# A minibinder against a dodecin domain-containing protein

The target is a dodecin domain-containing protein from Bacillota.

Target sequence: MAVVKVLNVVGDSTVSWEDAIHKAVEEAAKTIDNISGIEVVNQTANVKNGKIVEYKANIQIAYRADQGLD

Starting binder sequence: DPIVVLAAVRLPDRKVVLTRRGRRYAVVVALRDPDGGPDTYRFSLTFYFDEEDERLARRLYAAFAGMPPAEAERAADGSAAFNALLDRLSQ

Modelled complex:
Amino acid sequence: MAVVKVLNVVGDSTVSWEDAIHKAVEEAAKTIDNISGIEVVNQTANVKNGKIVEYKANIQIAYRADQGLD
Amino acid sequence: DPIVVLAAVRLPDRKVVLTRRGRRYAVVVALRDPDGGPDTYRFSLTFYFDEEDERLARRLYAAFAGMPPAEAERAADGSAAFNALLDRLSQ
Repeated sequence: MAVVKVLNVVGDSTVSWEDAIHKAVEEAAKTIDNISGIEVVNQTANVKNGKIVEYKANIQIAYRADQGLD
Repeated sequence: DPIVVLAAVRLPDRKVVLTRRGRRYAVVVALRDPDGGPDTYRFSLTFYFDEEDERLARRLYAAFAGMPPAEAERAADGSAAFNALLDRLSQ
């Protein structure tokens, strides 16, 4: 079993928390192979005129680092 | 500006807090970690409101303070359930 590392990322979206999460993971995937999971730590929203105008998701992205073959 | 707690409730499954800082309001909903010790939370939601939305902030606090645990869990699971709640409270 390889070492699991964690990256903390905040995604944002004007559409949804799910979109904020997906965009954050997509960005991390550009430089990280073997993303194994995510955990949502918290979600925030800014509300104006009765509508959410900004969603943010603070997530931890887990990935495997191959320590045994380095 | 200092943070002023306007209302707070501690429930078996969650803590709900209404605060004001300057002209902004916030509603915080923290879900308890069933596997953790006292005052341990696994997830939180925070909503920020400008002063013109004070009534909505107070209604959201009251809704989260009064809703069943299953409904609070659904709001934590996705945007759709929460947006439906917010739309009803905005009318």

All structures and binding outcomes described here are predicted by computation, and none is measured.

## The binder's loop at position 53

In the computational model, does D53V tighten or loosen the complex with the target?

It loosens the modelled complex greatly. Binder Asp53 sits in a loop and hydrogen bonds to the backbone of target Asn49 and Gly50. Valine's side chain cannot form such bonds, which may be why this candidate has no reliable placement on the target. The starting design remains the template, the best design so far and the one on which the next candidate is built.

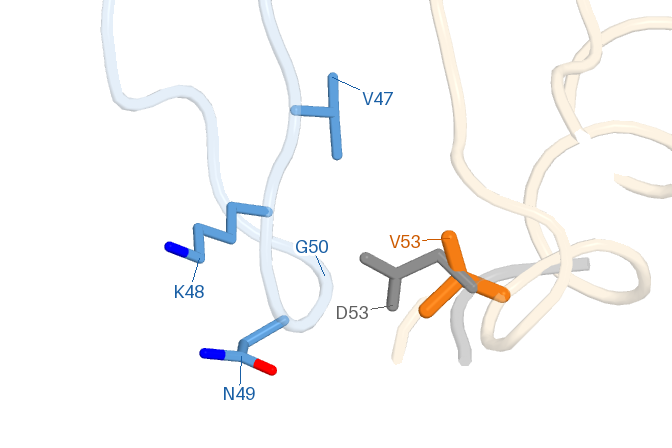
D53V near target Val47, Lys48, Asn49 and Gly50, with the old side chain in gray, the new one in orange and target residues in blue. In every panel, a dashed line is a polar contact in that particular model; the discussion ignores those that don't recur across predictions.

Is the candidate with D53F and L56F predicted to be a stronger binder than the template, or a weaker one?

A much weaker one, with no dependable predicted arrangement. Bulky rings replace both the binder's hydrogen-bonding aspartate and its Leu56, which rests against target Gly50 from helix 1. They may crowd this target loop, though their effects cannot be separated.

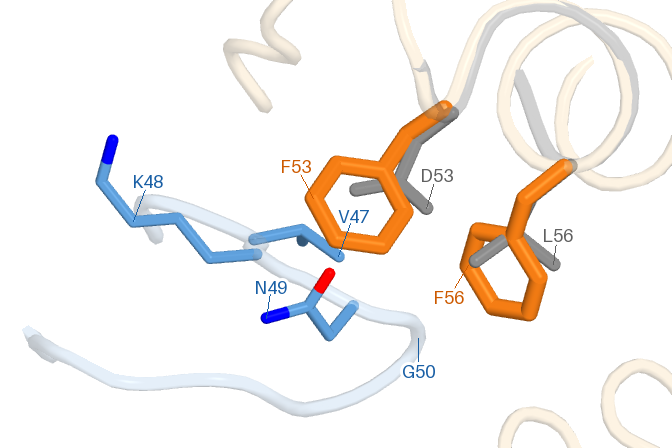
D53F and L56F, laid onto the template's pose, beside target Val47 through Gly50.

## Strand 4 and helix 3 of the binder

Would the F43Q candidate be expected to bind better or worse than the template?

Neither; predicted binding is about the same, so the template stays. Binder Phe43, on strand 4, lies against target Val40, Asn42 and Gln43. The glutamine instead hydrogen bonds to target Gln43, while binder Ser44 gains hydrogen bonds to target Asn42 and the backbone of Val41. Polar contacts seem to make up for the lost packing.

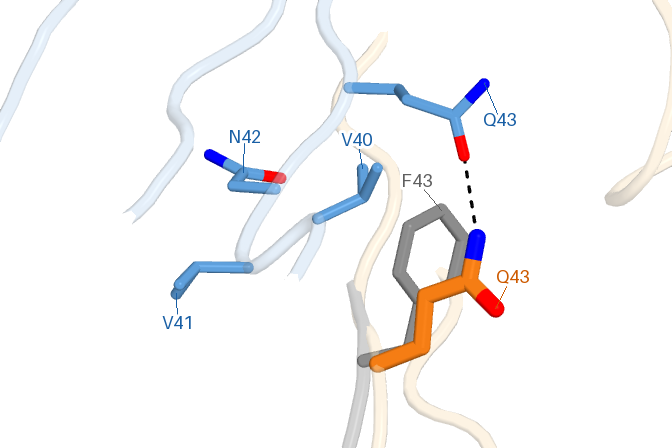
F43Q beside target Val40, Val41, Asn42 and Gln43.

Do F49R and S90T reduce the binder's predicted hold on the target?

Yes, the predicted hold is sharply reduced, and the binder's position becomes uncertain. In the template, Phe49 on strand 4 covers target Val47, whereas Ser90 on helix 3 only grazes target Gly50. Putting a charge against valine is a plausible cause, but neither mutation is tested alone.

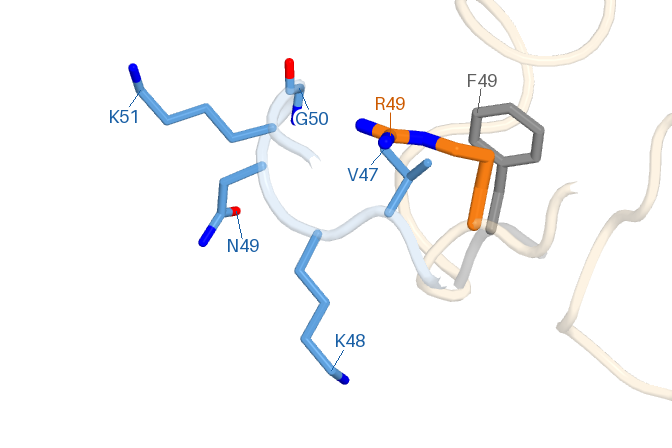
F49R, laid onto the template's pose, near target Val47 through Lys51.

How does the candidate with S79I and S90Q bind in the model, compared with the template?

It is predicted to bind far more weakly, without a trustworthy docked structure. Binder Ser79, on helix 3, nestles against target Ser16 and hydrogen bonds to Glu18 and the backbone of Trp17. Isoleucine is larger and lacks a hydroxyl, so it probably suits this polar spot poorly. The glutamine at the interface's rim may also contribute.

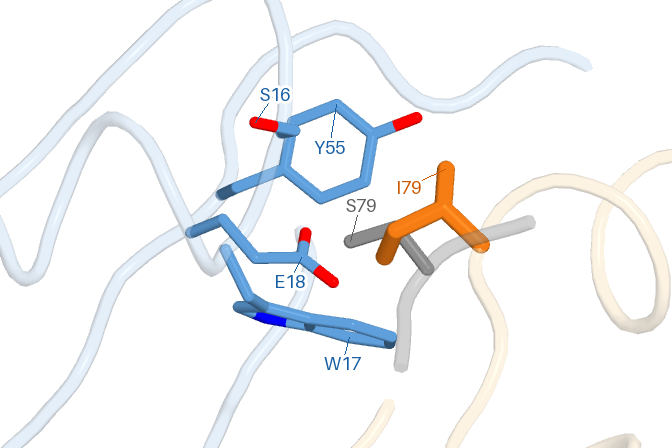
S79I with target Ser16, Trp17, Glu18 and Tyr55.

## The binder's loops and their neighbours

Do F49Y and D53Y tighten or loosen the computed complex?

They loosen it severely, leaving no clear predicted binding position. One mutation adds a hydroxyl to the binder ring that meets target Val47, and the other replaces the aspartate that bonds to the target's loop backbone. Either could upset the fit.

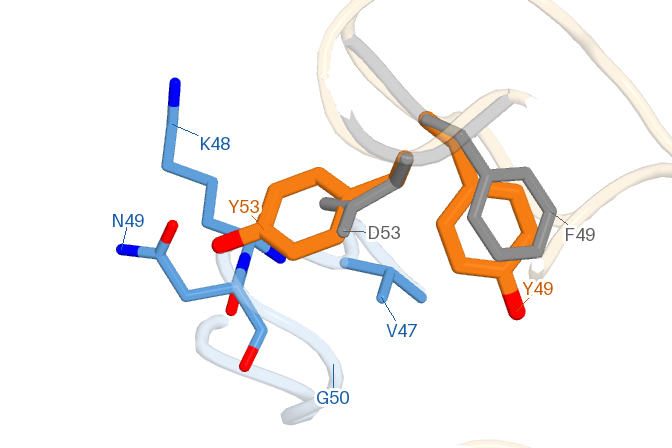
D53Y and F49Y, laid onto the template's pose, beside target Val47 through Gly50.

Which better describes the candidate with D50E and D77T: a stronger predicted binder than the template, or a weaker one?

A stronger one in the model, and it becomes the template. Binder Asp50, in a loop, forms a salt bridge with target Lys48, while the longer glutamate only brushes Val47 and Lys48. On helix 2, binder Asp77 lightly touches target Glu18, and threonine lightly touches both Glu18 and Gln43. Binder Asp53 gains packing against target Asn49, and binder Arg24 loses its hydrogen bond to target Asn46.

These contacts do not readily explain the gain. Removing a negative charge near target Glu18 may ease repulsion, but the credit belongs to the pair.

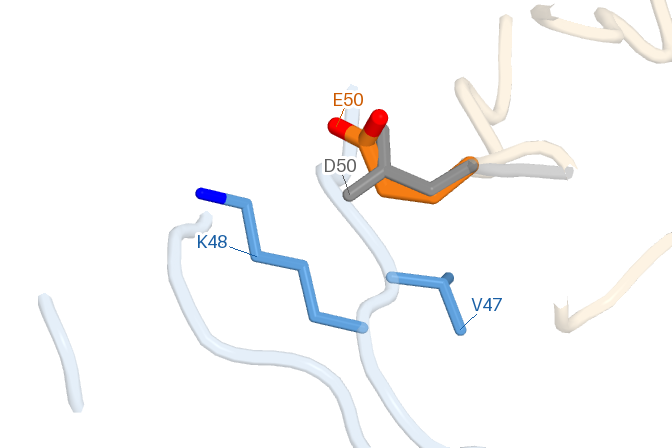
D50E beside target Val47 and Lys48.

Would a candidate with S44T and D53N be predicted to bind better or worse than this new template?

Far worse, and its modelled placement is unreliable. Binder Ser44 pairs with target Gln43 through the backbone, which threonine could in principle also do. Asparagine keeps roughly the shape of binder Asp53 without its charge. The charge may therefore matter for bonding to the target loop, although S44T cannot be ruled out.

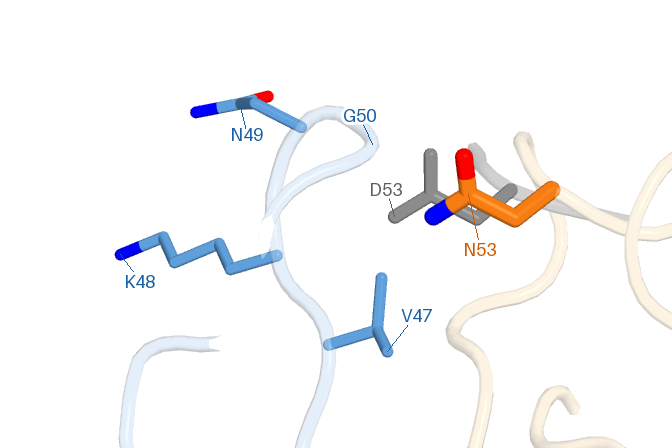
D53N with target Val47 through Gly50.

Is the modelled hold on the target reduced by D53G and L86G?

Yes, drastically, and no well-defined complex is predicted. The glycines strip away both the binder side chain that engages target Asn49 and Gly50 and the helix 3 leucine that leans on target Ile52. Added backbone flexibility may compound these losses.

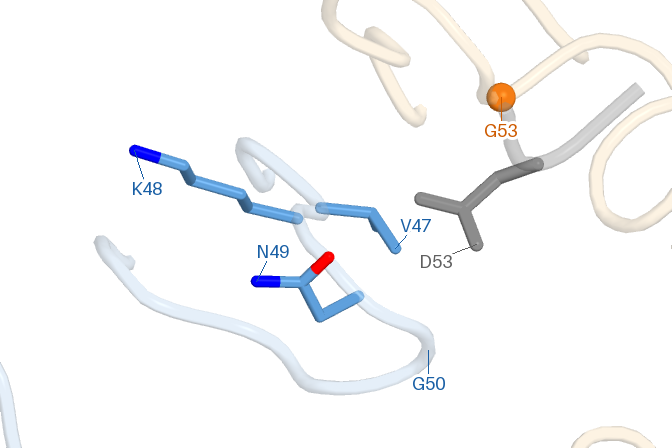
D53G near target Val47 through Gly50.

Compared with the template, how is the candidate with D53T and G78T expected to bind?

Much more weakly, with its predicted position in doubt. Threonine can hydrogen bond, but it lacks the reach and charge of binder Asp53. Binder Gly78, in a loop, skims target Trp17 and Glu18, and a branched side chain there could also strain the turn into helix 3.

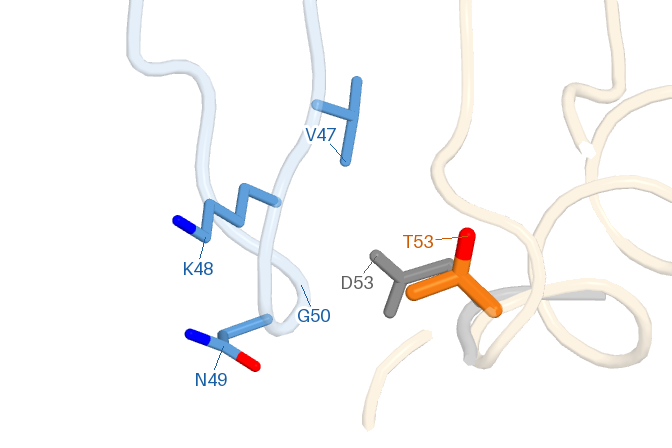
D53T beside target Val47 through Gly50.

## Around target Trp17 and the paired strands

In the model, does F82I tighten or loosen the complex?

It tightens the modelled complex greatly, and the mutation joins D50E and D77T in the template. Binder Phe82, on helix 3, contacts target Trp17 and Ile52, while isoleucine keeps only the Trp17 contact. Contacts alone do not account for the gain. One possibility is that the smaller hydrophobic side chain lets the helix settle more comfortably against the large tryptophan.

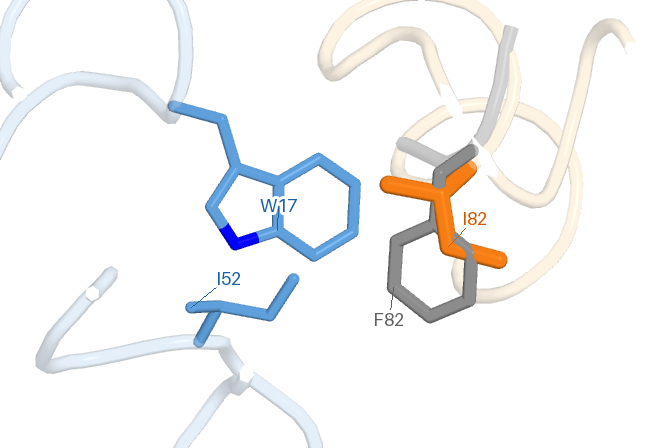
F82I with target Trp17 and Ile52.

Does T46S make a stronger or a weaker predicted binder than the template?

Neither; it is predicted to bind about equally and is not kept. Binder position 46, on strand 4, makes backbone hydrogen bonds to target Gln43 and Ala45 with either residue. Strand pairing uses main-chain atoms, so threonine's methyl group appears dispensable.

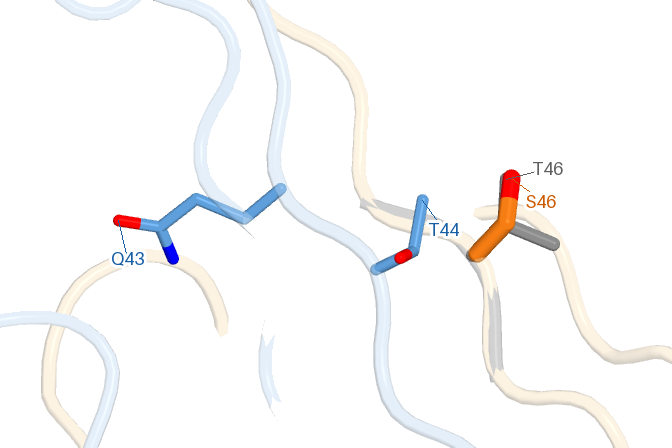
T46S beside target Gln43 and Thr44.

Would the S79P candidate bind better or worse than the template in the model?

Its predicted binding is far worse. Proline keeps none of binder Ser79's contacts with target Ser16, Trp17 and Glu18. It has neither a hydroxyl nor a backbone NH to donate, which likely explains the loss. Elsewhere, binder Phe43 comes away from target Val40 and Asn42, and binder Ala76 loses its backbone hydrogen bond to target Gln43. New packing of binder Phe47 against target Val47 does not compensate.

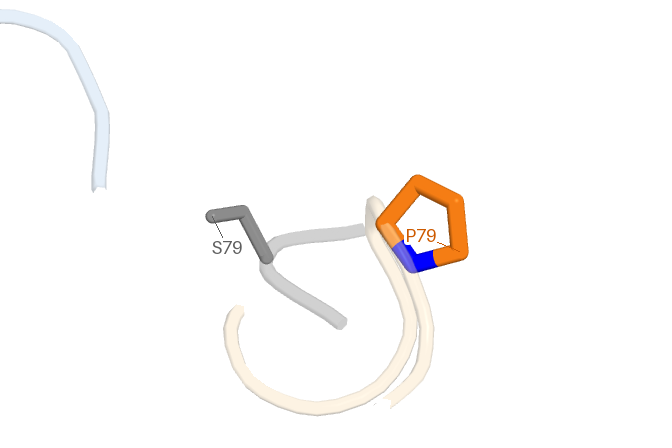
S79P, with the old binder laid onto the new pose and no target residue close enough to draw.

Does G66S weaken the binder's computed hold?

No, the computed hold is essentially unaffected, and the template stays. Binder position 66, on helix 1, makes no lasting target contact as glycine or serine. Binder Phe43 picks up a contact with target Val41, without evident benefit.

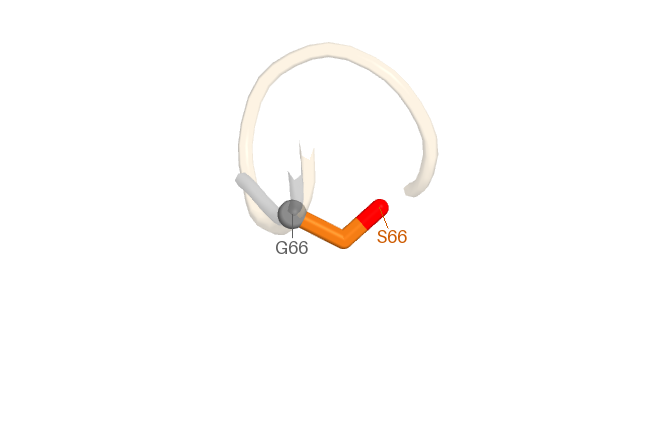
G66S, with no target residue close enough to draw.

How does predicted binding with S44R and L45I compare with the template's?

It is much the same, so neither mutation is carried forward. On strand 4, binder Arg44 keeps serine's backbone pairing with target Gln43. Binder Ile45 keeps leucine's packing against target Trp17 and Gln43 and adds Thr44, while binder Ile82 now reaches target Ile52. Preserving the pairing and the hydrophobic cover seems sufficient here.

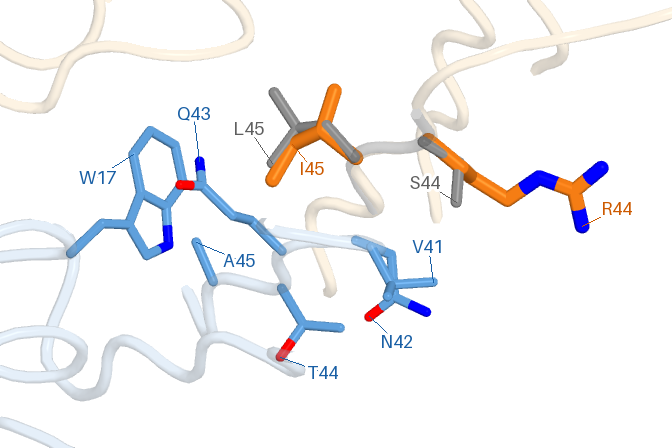
L45I and S44R with target Trp17 and Val41 through Ala45.

Is the modelled complex tighter or looser with T46Q and S79Y?

It is much looser. Binder Gln46 retains the backbone bonds to target Gln43 and Ala45. Binder Tyr79 lies against target Trp17 but gives up serine's hydrogen bonds and its contact with Ser16, and binder Ala76 loses its bond to target Gln43. This points toward position 79, where packing seems a poor substitute for polar contacts, though T46Q may share the blame.

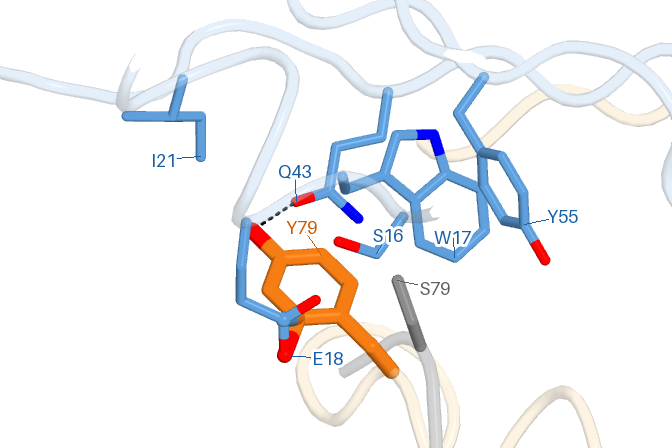
S79Y among target Ser16, Trp17, Glu18, Ile21, Gln43 and Tyr55.

## Across the binding face

Is the candidate with D53W and S79K expected to be a stronger or a weaker binder than the template?

A far weaker one, for which no credible binding position is predicted. Small hydrogen-bonding residues give way to large ones opposite both target Asn49 and Gly50 and target Ser16 through Glu18. Any attraction between the new lysine and target Glu18 is evidently too little to offset the changes.

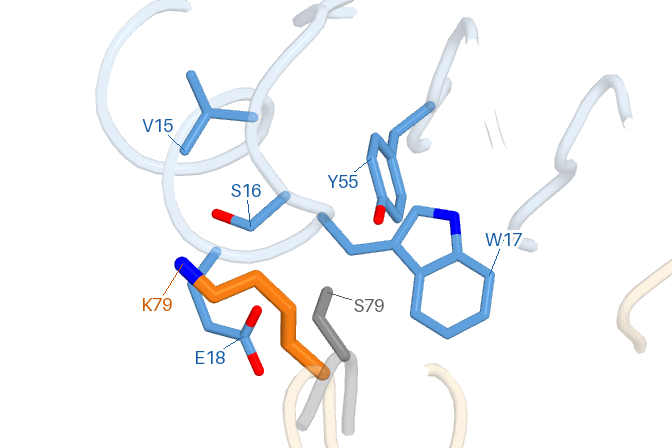
S79K, laid onto the template's pose, near target Val15 through Glu18 and Tyr55.

With F43R and F47M, would predicted binding be better or worse than the template's?

Better, and both strand 4 mutations enter the template. Binder Arg43 keeps phenylalanine's contact with target Val40 and trades packing against Asn42 and Gln43 for a hydrogen bond to Gln43. Binder Met47 keeps the contacts with target Trp17 and Ala45 and also reaches Ile52. A backbone hydrogen bond to target Gln43 shifts from binder Ala76 to Thr77.

Flexible methionine may fit the hydrophobic patch better than a rigid ring, while arginine offers both a greasy stem and a polar tip. Their separate contributions are unknown.

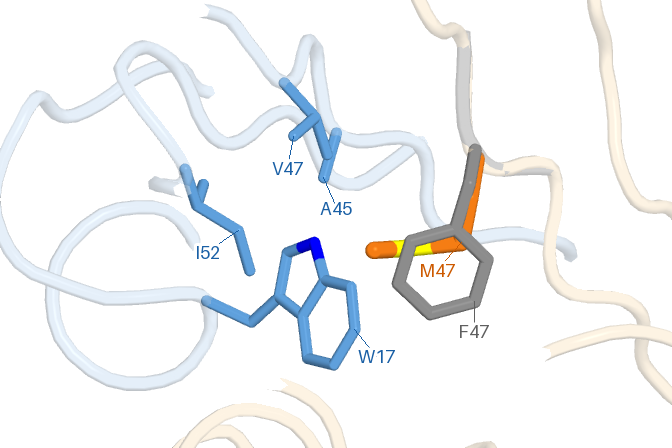
F47M with target Trp17, Ala45, Val47 and Ile52.

Do R42Q and D53K lessen the predicted hold on the target?

Yes, the predicted hold falls steeply, and the template is unchanged. Binder Arg42, on strand 4, has only glancing contact with target Glu39, Val40 and Val41, and glutamine still skims the valines. Binder Lys53 touches target Asn49 but loses the hydrogen bonds to the Asn49 and Gly50 backbone, and binder Leu56 parts from Gly50. Lysine's charged amine cannot accept hydrogen bonds as aspartate does, making it the likelier cause, though it is not tested alone.

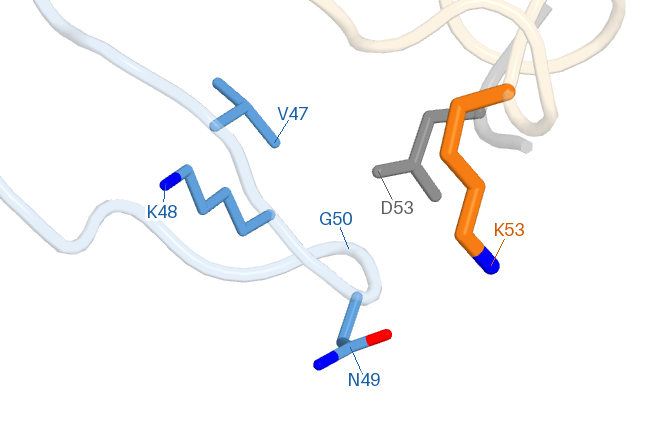
D53K beside target Val47 through Gly50.

## The whole interface

The best design carries F43R, F47M, D50E, D77T and F82I. It is predicted to bind far better than the start, and its interface is modelled with confidence.

Final binder sequence: DPIVVLAAVRLPDRKVVLTRRGRRYAVVVALRDPDGGPDTYRRSLTMYFEEEDERLARRLYAAFAGMPPAEAERAATGSAAINALLDRLSQ

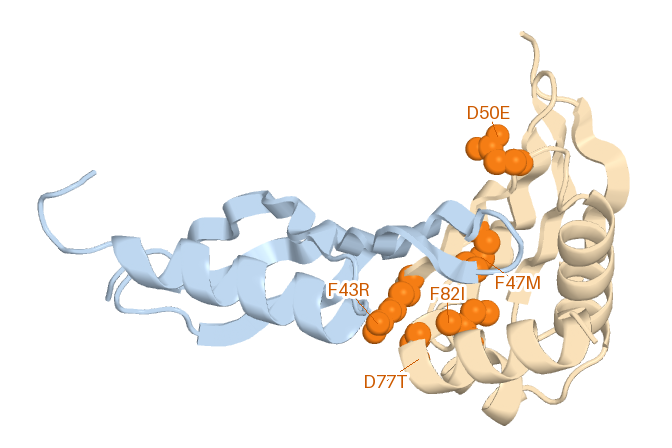
The final complex, with the target in pale blue, the binder in pale orange and side chains that differ from the start as orange spheres.

The predictions favor a binder strand whose positions 44, 46 and 48 pair with the target backbone from Val41 to Val47. Side chains have some freedom here, since arginine at 44 and serine at 46 are tolerated, and nearby position 43 accepts either an aromatic ring or a long polar residue.

They also favor hydrophobic side chains at binder positions 45, 47, 49, 82 and 86, covering target Trp17, Ala45, Val47 and Ile52. Fit seems to count for more than bulk: isoleucine is strongly preferred to phenylalanine at 82, and methionine at 47 is favored in combination with Arg43. Around this core, binder Glu50 and Thr77 are favored as a pair, Leu56 rests on target Gly50, Asn83 hydrogen bonds to target Tyr55, and Asp87 forms a salt bridge with target Lys51.

Above all, the predictions favor keeping binder Asp53 against the backbone of target Asn49 and Gly50, and binder Ser79 against target Ser16, Trp17 and Glu18. Every candidate that replaces either fares far worse, although only D53V and S79P isolate the effect. A charge at binder position 49 and glycine at 86 also look risky, on the weaker evidence of paired mutations. The main thing to avoid is trading the small hydrogen-bonding side chains at 53 and 79 for bulky or nonpolar ones.